# Side-chain changes in a minibinder against a Bacillota phosphocarrier protein

Target, the phosphocarrier protein: MVKEKVLVKNPIGVHLRPAGDIAEAAIKFKKCEVYLSCGGRTVNGKSLLSILSLGIKQNSEFEIICDGEDEETALKAILASLGSDL

Starting minibinder, 94 residues: SKKYERQLKEAVKYLKKVIAEKFATKPPEVAKKKVFEAIDELREKFGAPELSKKQEKEIRHMLDELIAAGYDKRFIGRMAKEIAEVIAELAANN

Modelled complex:
Amino acid sequence: MVKEKVLVKNPIGVHLRPAGDIAEAAIKFKKCEVYLSCGGRTVNGKSLLSILSLGIKQNSEFEIICDGEDEETALKAILASLGSDL
Amino acid sequence: SKKYERQLKEAVKYLKKVIAEKFATKPPEVAKKKVFEAIDELREKFGAPELSKKQEKEIRHMLDELIAAGYDKRFIGRMAKEIAEVIAELAANN
Repeated sequence: MVKEKVLVKNPIGVHLRPAGDIAEAAIKFKKCEVYLSCGGRTVNGKSLLSILSLGIKQNSEFEIICDGEDEETALKAILASLGSDL
Repeated sequence: SKKYERQLKEAVKYLKKVIAEKFATKPPEVAKKKVFEAIDELREKFGAPELSKKQEKEIRHMLDELIAAGYDKRFIGRMAKEIAEVIAELAANN
């Protein structure tokens, strides 16, 4: 299991585009579980619906959690999908 | 199961059509209402129970994000699939 904290600097927060980018990157890793955690809530990081439900806003932190096969590669791919735009 | 997969495919196809058409031709609040009407049609056809308040709120929030993104067509397919999965799972667990 690997984790990385992300501080959201974007004024819009984790809106449709970054939520979609996370889910798209995560779904490629079929044998790796991916979770997002924010404010004591943890959701499936492969589900656009679930990611949006977290309501992650500007100046919030969230955690990307990868647990399974190729978990370090999965974490790097998800972080890369976000680039500097968060 | 074969029943789940058939229901999922049917729901995805119908919801993609409704989302694409109604958000292109109707005011946002009307388009959202039409999506929930389509959800109700599918639920009744498949014998699924009503959405929970949490499920309804999450789907509504996702549709509001589509509106804010200017109806970016890239997301319609995924949204339709995730809504369809909710319905098909409700039907399977009923």

The site on the target combined a hydrophobic surface (L16, L48, L49 and L52) with polar residues (H15, S47 and S53) and charged ones (R17, D21, E24 and R41). The binder faced it with helices 3 and 4. All structures and binding effects described here were computed, and none was measured.

Each variant was compared with the working design, meaning the best design up to that point. Below, target residues are marked as such, and all others belong to the binder.

## Helix 4 at target S47 to L49

E82D shortened a helix 4 glutamate that hydrogen-bonded to target S47 and to the backbone of target L48 and L49. The binder ended up binding better in the prediction, and this variant became the working design. D82 kept the backbone bonds and rested against target S47 and L49, without the bond to the serine. Elsewhere, F75 gained contact with target G20 and H61 lost its bond to the backbone of target L52. Backbone amides at the start of a helix suit a carboxylate, and the shorter aspartate probably held one there with less flexibility.

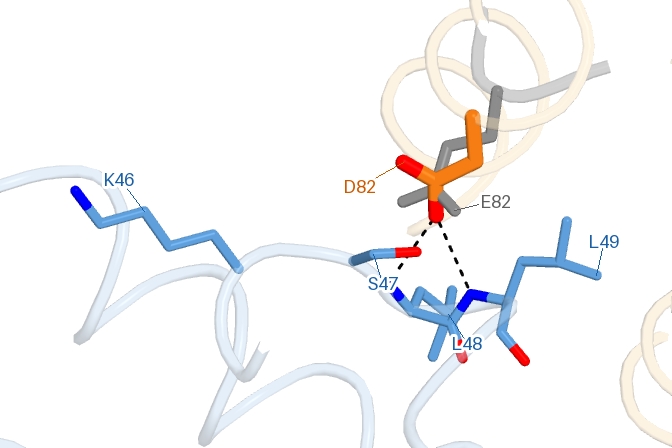
E82D beside target K46, S47, L48 and L49, with the old side chain in gray, the new one in orange and target residues in blue. Only one of the repeated predictions is pictured each time, with dashes for its possible hydrogen bonds; the text follows the consensus of the predictions, so the two can differ.

Q7L/D82E changed a helix 1 glutamine with no lasting target contact and the aspartate bonded to the backbone of target L48 and L49. The pair seemed to leave predicted affinity lower. E82 regained its bond to target S47, while L7 stayed off the interface, so the return to glutamate was the likelier cause.

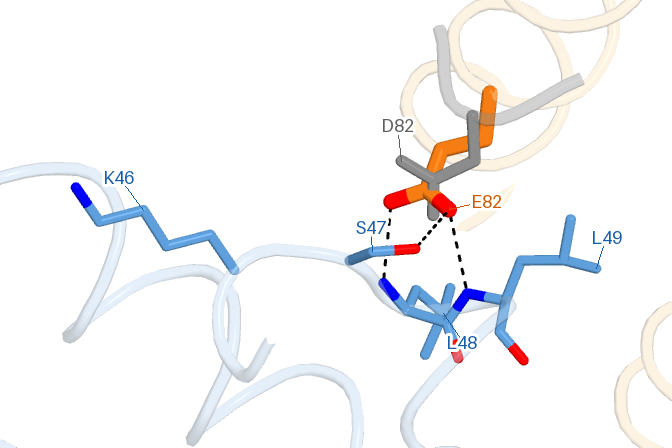
D82E beside target K46, S47, L48 and L49.

## Both helices around the target leucines

E58Y/F75E replaced a helix 3 glutamate touching target S53 and a helix 4 phenylalanine lying against target L16, R17 and G20. With these changes, the binder was predicted to bind far less tightly. It could not be placed reliably on the target. A charge beside target L16 may have been costly, although the tyrosine could also have contributed.

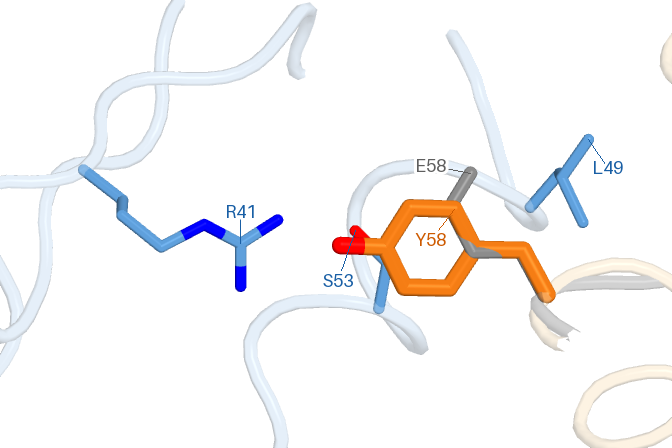
E58Y, laid onto the earlier design's pose, with target R41, L49 and S53.

R74K/F75H altered the same phenylalanine and an arginine near the like-charged target R17. Their computed effect was to weaken binding greatly. K74 formed a salt bridge with target D21, and H75 hydrogen-bonded to that residue but no longer reached target L16. The new polar contacts apparently did not repay the loss of hydrophobic packing.

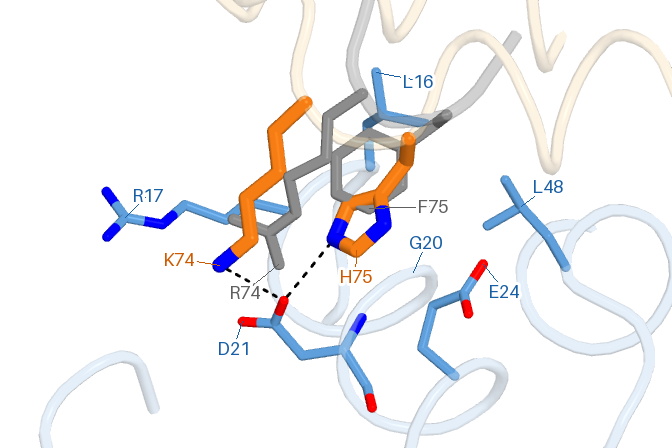
R74K/F75H among target L16, R17, G20, D21, E24 and L48.

E65W/D82S replaced E65, which touched target H15 and L52 and bonded to the backbone of target L16, along with the aspartate at target S47 to L49. In the working design, these changes severely impaired predicted binding. No dependable pose emerged, plausibly because neither new side chain could reproduce a carboxylate's backbone bonds.

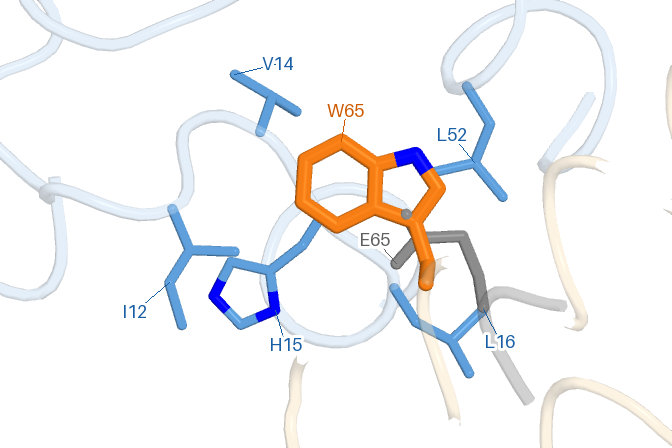
E65W with target I12, V14, H15, L16 and L52.

R43L/D82E changed a helix 2 arginine outside the interface and lengthened the aspartate at target S47 to L49. With the binder carrying both, its expected affinity fell sharply. E82 kept the backbone bonds and L43 made no stable target contact. The contacts did not explain why this loss exceeded that of Q7L/D82E.

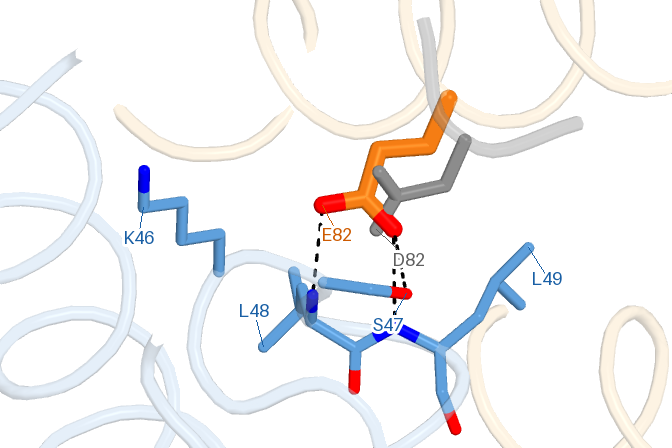
D82E with target K46, S47, L48 and L49.

## Helix 3 along target L16, L52 and S53

M62V shortened a methionine that lay against target L48, L49 and L52. The modelled binder ended up binding far worse. V62 touched the same leucines, so the contacts alone gave no explanation. A short, branched side chain probably filled the space less well, and valine is also less favorable in a helix.

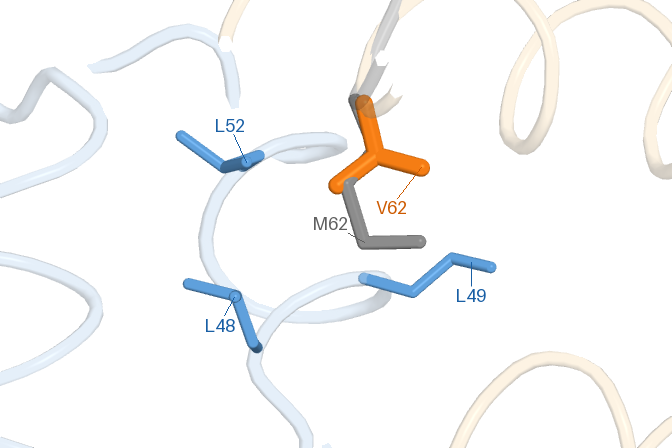
M62V against target L48, L49 and L52.

H61L/E65Q replaced a histidine resting on target L52 and the glutamate bonded to the backbone of target L16. This appeared to leave computed affinity lower. L61 only grazed target L52 and S53, whereas Q65 retained the glutamate's contacts. Either looser packing or the lost charge could have been responsible.

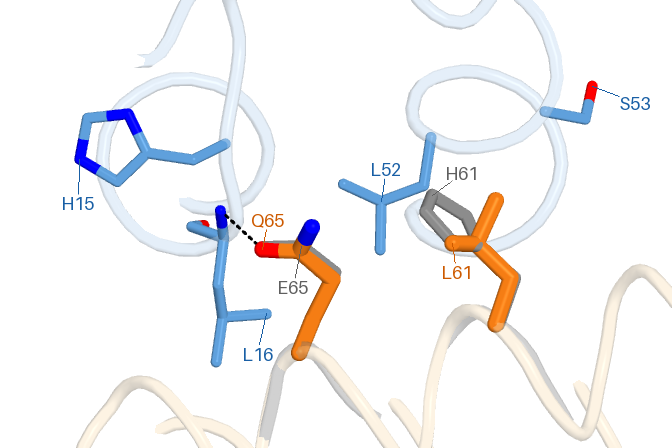
H61L/E65Q with target H15, L16, L52 and S53.

R60S removed a helix 3 arginine that had no persistent partner on the target. The binder was predicted to bind about as tightly, and the change was not kept. S60 likewise had no partner, which probably explained the tolerance.

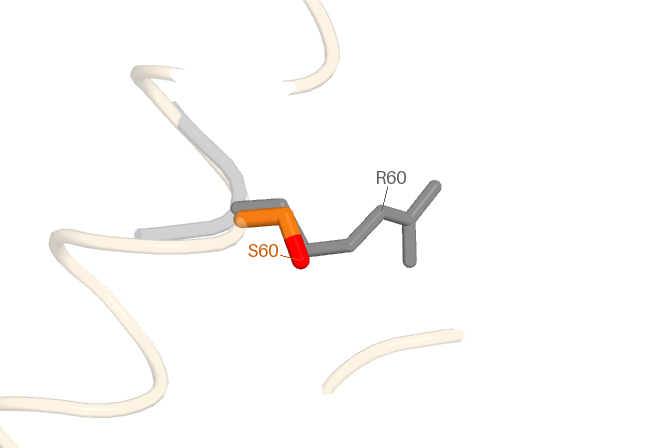
R60S, with no target residue near enough to be drawn.

E58D/E65F shortened the glutamate at target S53 and replaced the one at target H15, L16 and L52. The predicted effect was to weaken binding greatly. The binding pose became uncertain. A phenylalanine side chain cannot make the glutamate's bond to the backbone of target L16, which suggested a cause.

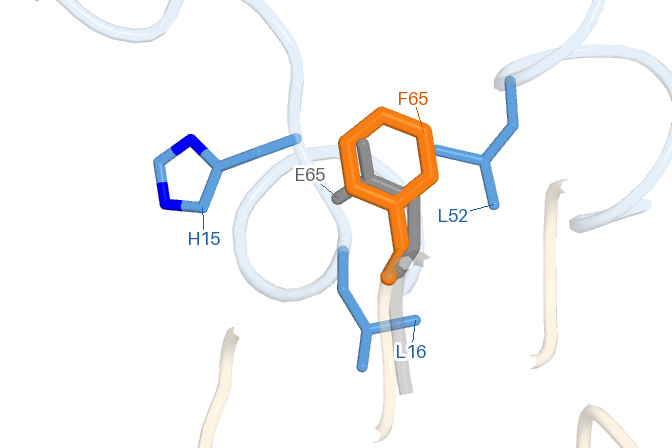
E65F with target H15, L16 and L52.

E58D/L66F paired the same shortening at target S53 with replacement of a leucine that only brushed target L16. Swapped in, these changes boosted predicted binding, and both entered the working design. D58 still touched target S53, while F66 and E65 packed against target L16 and M79 lost that contact. The larger ring may have covered the leucine better, though neither change was tested alone. The result also pointed to E65F as the main liability in the preceding variant.

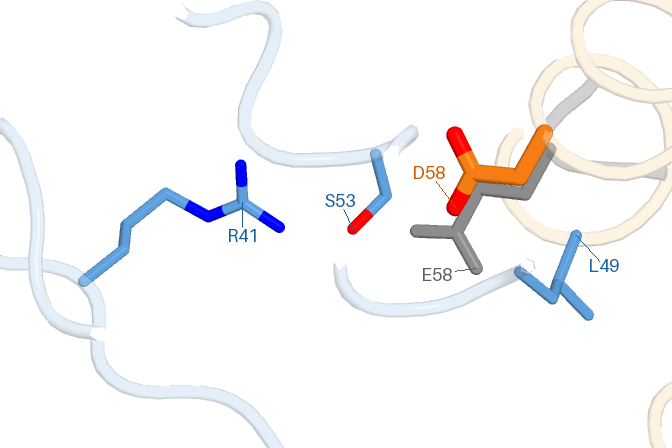
E58D near target R41, L49 and S53.

D58L placed a leucine where the aspartate touched target S53. With this change, computed affinity fell steeply. L58 reached target L49 as well, but H61 and E65 lost their packing against target L52, and A69 lost target L16. The leucine may have shifted helix 3, or the negative charge may have been useful near target R41.

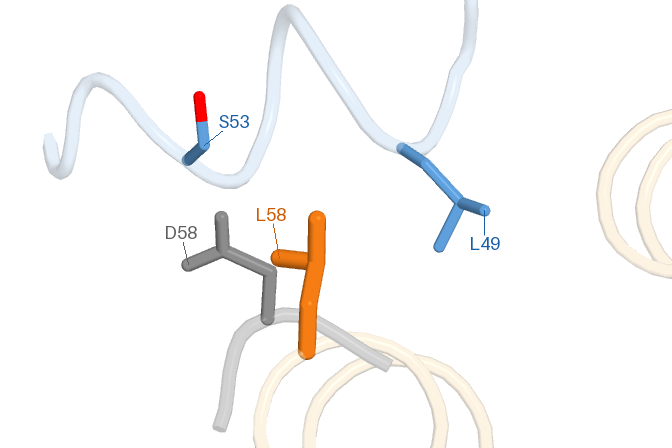
D58L beside target L49 and S53.

## Positions around target L48 and L49

M62R/R78K changed the methionine among target L48, L49 and L52 and an arginine that touched target L48 and formed a salt bridge with target E24. The binder ended up with far worse predicted binding. Its position on the target could not be settled. Burying a charge among leucines was the likeliest problem, although R78K was not isolated.

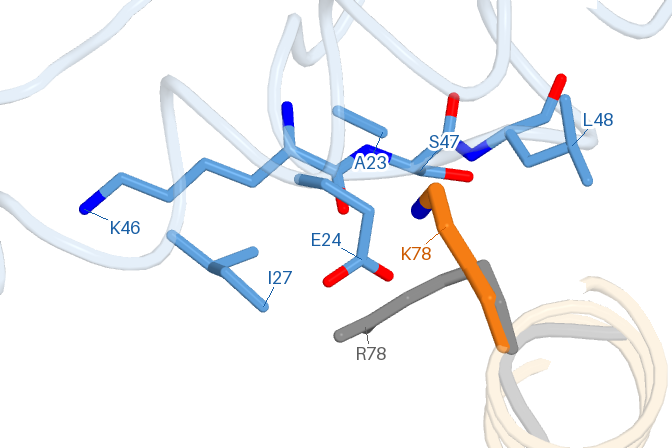
R78K, laid onto the earlier design's pose, with target A23, E24, I27, K46, S47 and L48.

M62Q/A69Q replaced that methionine and an alanine touching target L16. The pair seemed to leave modelled affinity much lower. No reliable complex was obtained. Both changes put polar amides where nonpolar side chains had met leucines, and either may have disrupted the fit.

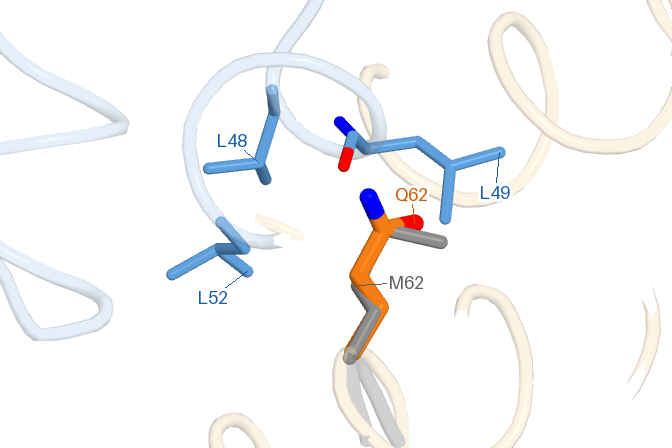
M62Q, laid onto the earlier design's pose, with target L48, L49 and L52.

R78S/V86Y altered the arginine at target E24 and L48 and a valine in marginal contact with target L49. Together they greatly weakened predicted binding. S78 lost the salt bridge and scarcely reached target L48, while Y86 settled against target L49. Lost packing or crowding by the tyrosine could have explained this.

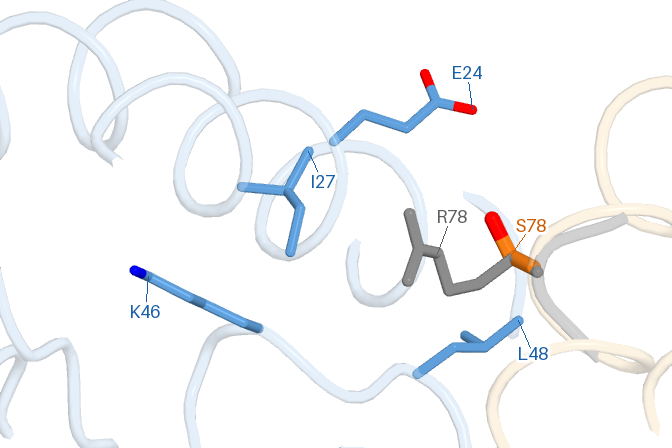
R78S with target E24, I27, K46 and L48.

D58S/D82N neutralized the aspartates at target S53 and at the backbone of target L48 and L49. Introduced into the working design, the changes severely impaired computed binding. The variant had no trustworthy pose. Because asparagine resembles aspartate in shape, the charge at position 82 may have mattered, but so may the change at 58.

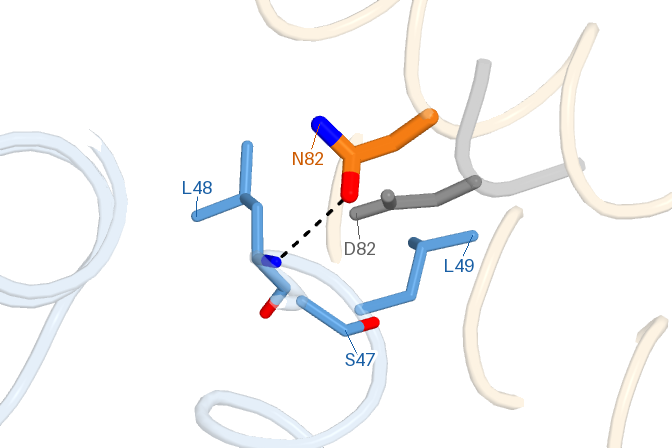
D82N beside target S47, L48 and L49.

## Helix 4 near target E24

K26E/R78Q changed a loop lysine away from the interface and the arginine at target E24 and L48. With the binder carrying both, predicted affinity rose, and this became the working design. Q78 still lay against target L48, R74 took over the salt bridge to target E24, and A69 lost contact with target L16. E26 made no regular contact. The rearranged salt bridge or the reduced positive charge may have helped, but neither change could be credited alone.

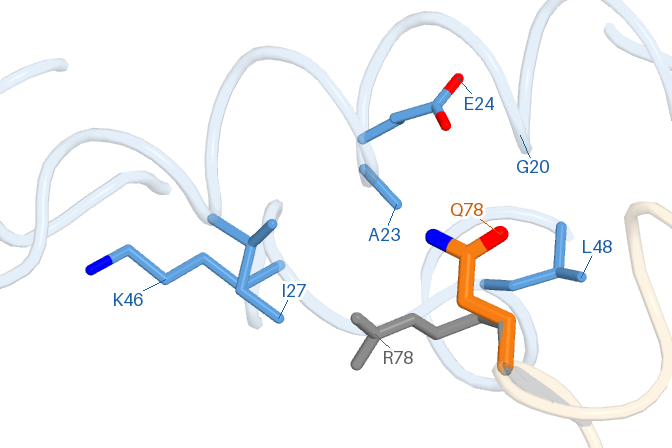
R78Q with target G20, A23, E24, I27, K46 and L48.

K54I/Q78M replaced a lysine near the like-charged target R41 and the glutamine on target L48. The binder ended up binding about as well in the prediction, and the working design was retained. I54 had no sustained contact, and M78 touched target G20, E24 and L48. The effects of removing the charge and broadening the packing were presumably small or offsetting.

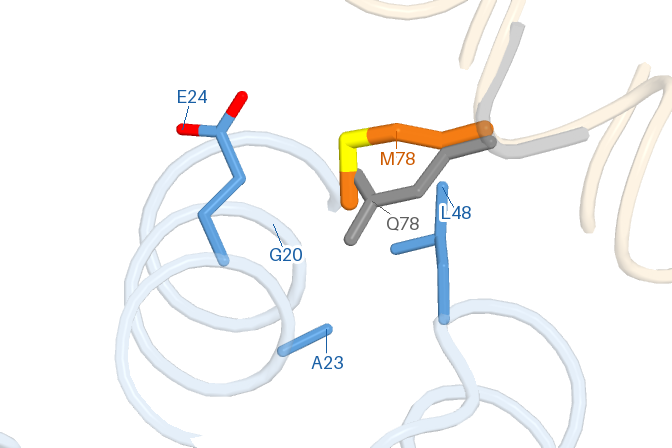
Q78M with target G20, A23, E24 and L48.

## The interface as a whole

The best design carried K26E/E58D/L66F/R78Q/E82D. It had a confidently modelled interface and was predicted to bind far better than the start.

Its sequence: SKKYERQLKEAVKYLKKVIAEKFATEPPEVAKKKVFEAIDELREKFGAPELSKKQEKDIRHMLDEFIAAGYDKRFIGQMAKDIAEVIAELAANN

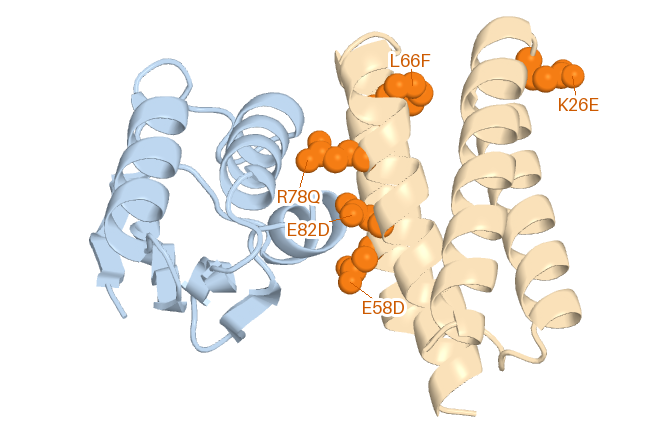
The final complex, with the target in pale blue, the binder in pale orange and side chains that differ from the start as orange spheres.

The predictions favored carboxylates bonded to the target backbone on either side of a hydrophobic center. These were aspartate in preference to glutamate at position 82, facing target L48 and L49, and glutamate at 65, facing target L16. In the center they favored methionine at 62, among target L48, L49 and L52, and phenylalanine at 75, on target L16. Phenylalanine at 66 was favored together with aspartate at 58, although its contact with target L16 was not evident in the final complex.

At the edges, the predictions favored an acidic residue at 58 and a side chain at 78 long enough to reach target L48, which did not need to be charged. They disfavored valine at 62 and leucine at 58. On the less direct evidence of paired changes, they also argued against polar or charged residues at 62 and 75, aromatic rings at 65, and loss of the charge at 82.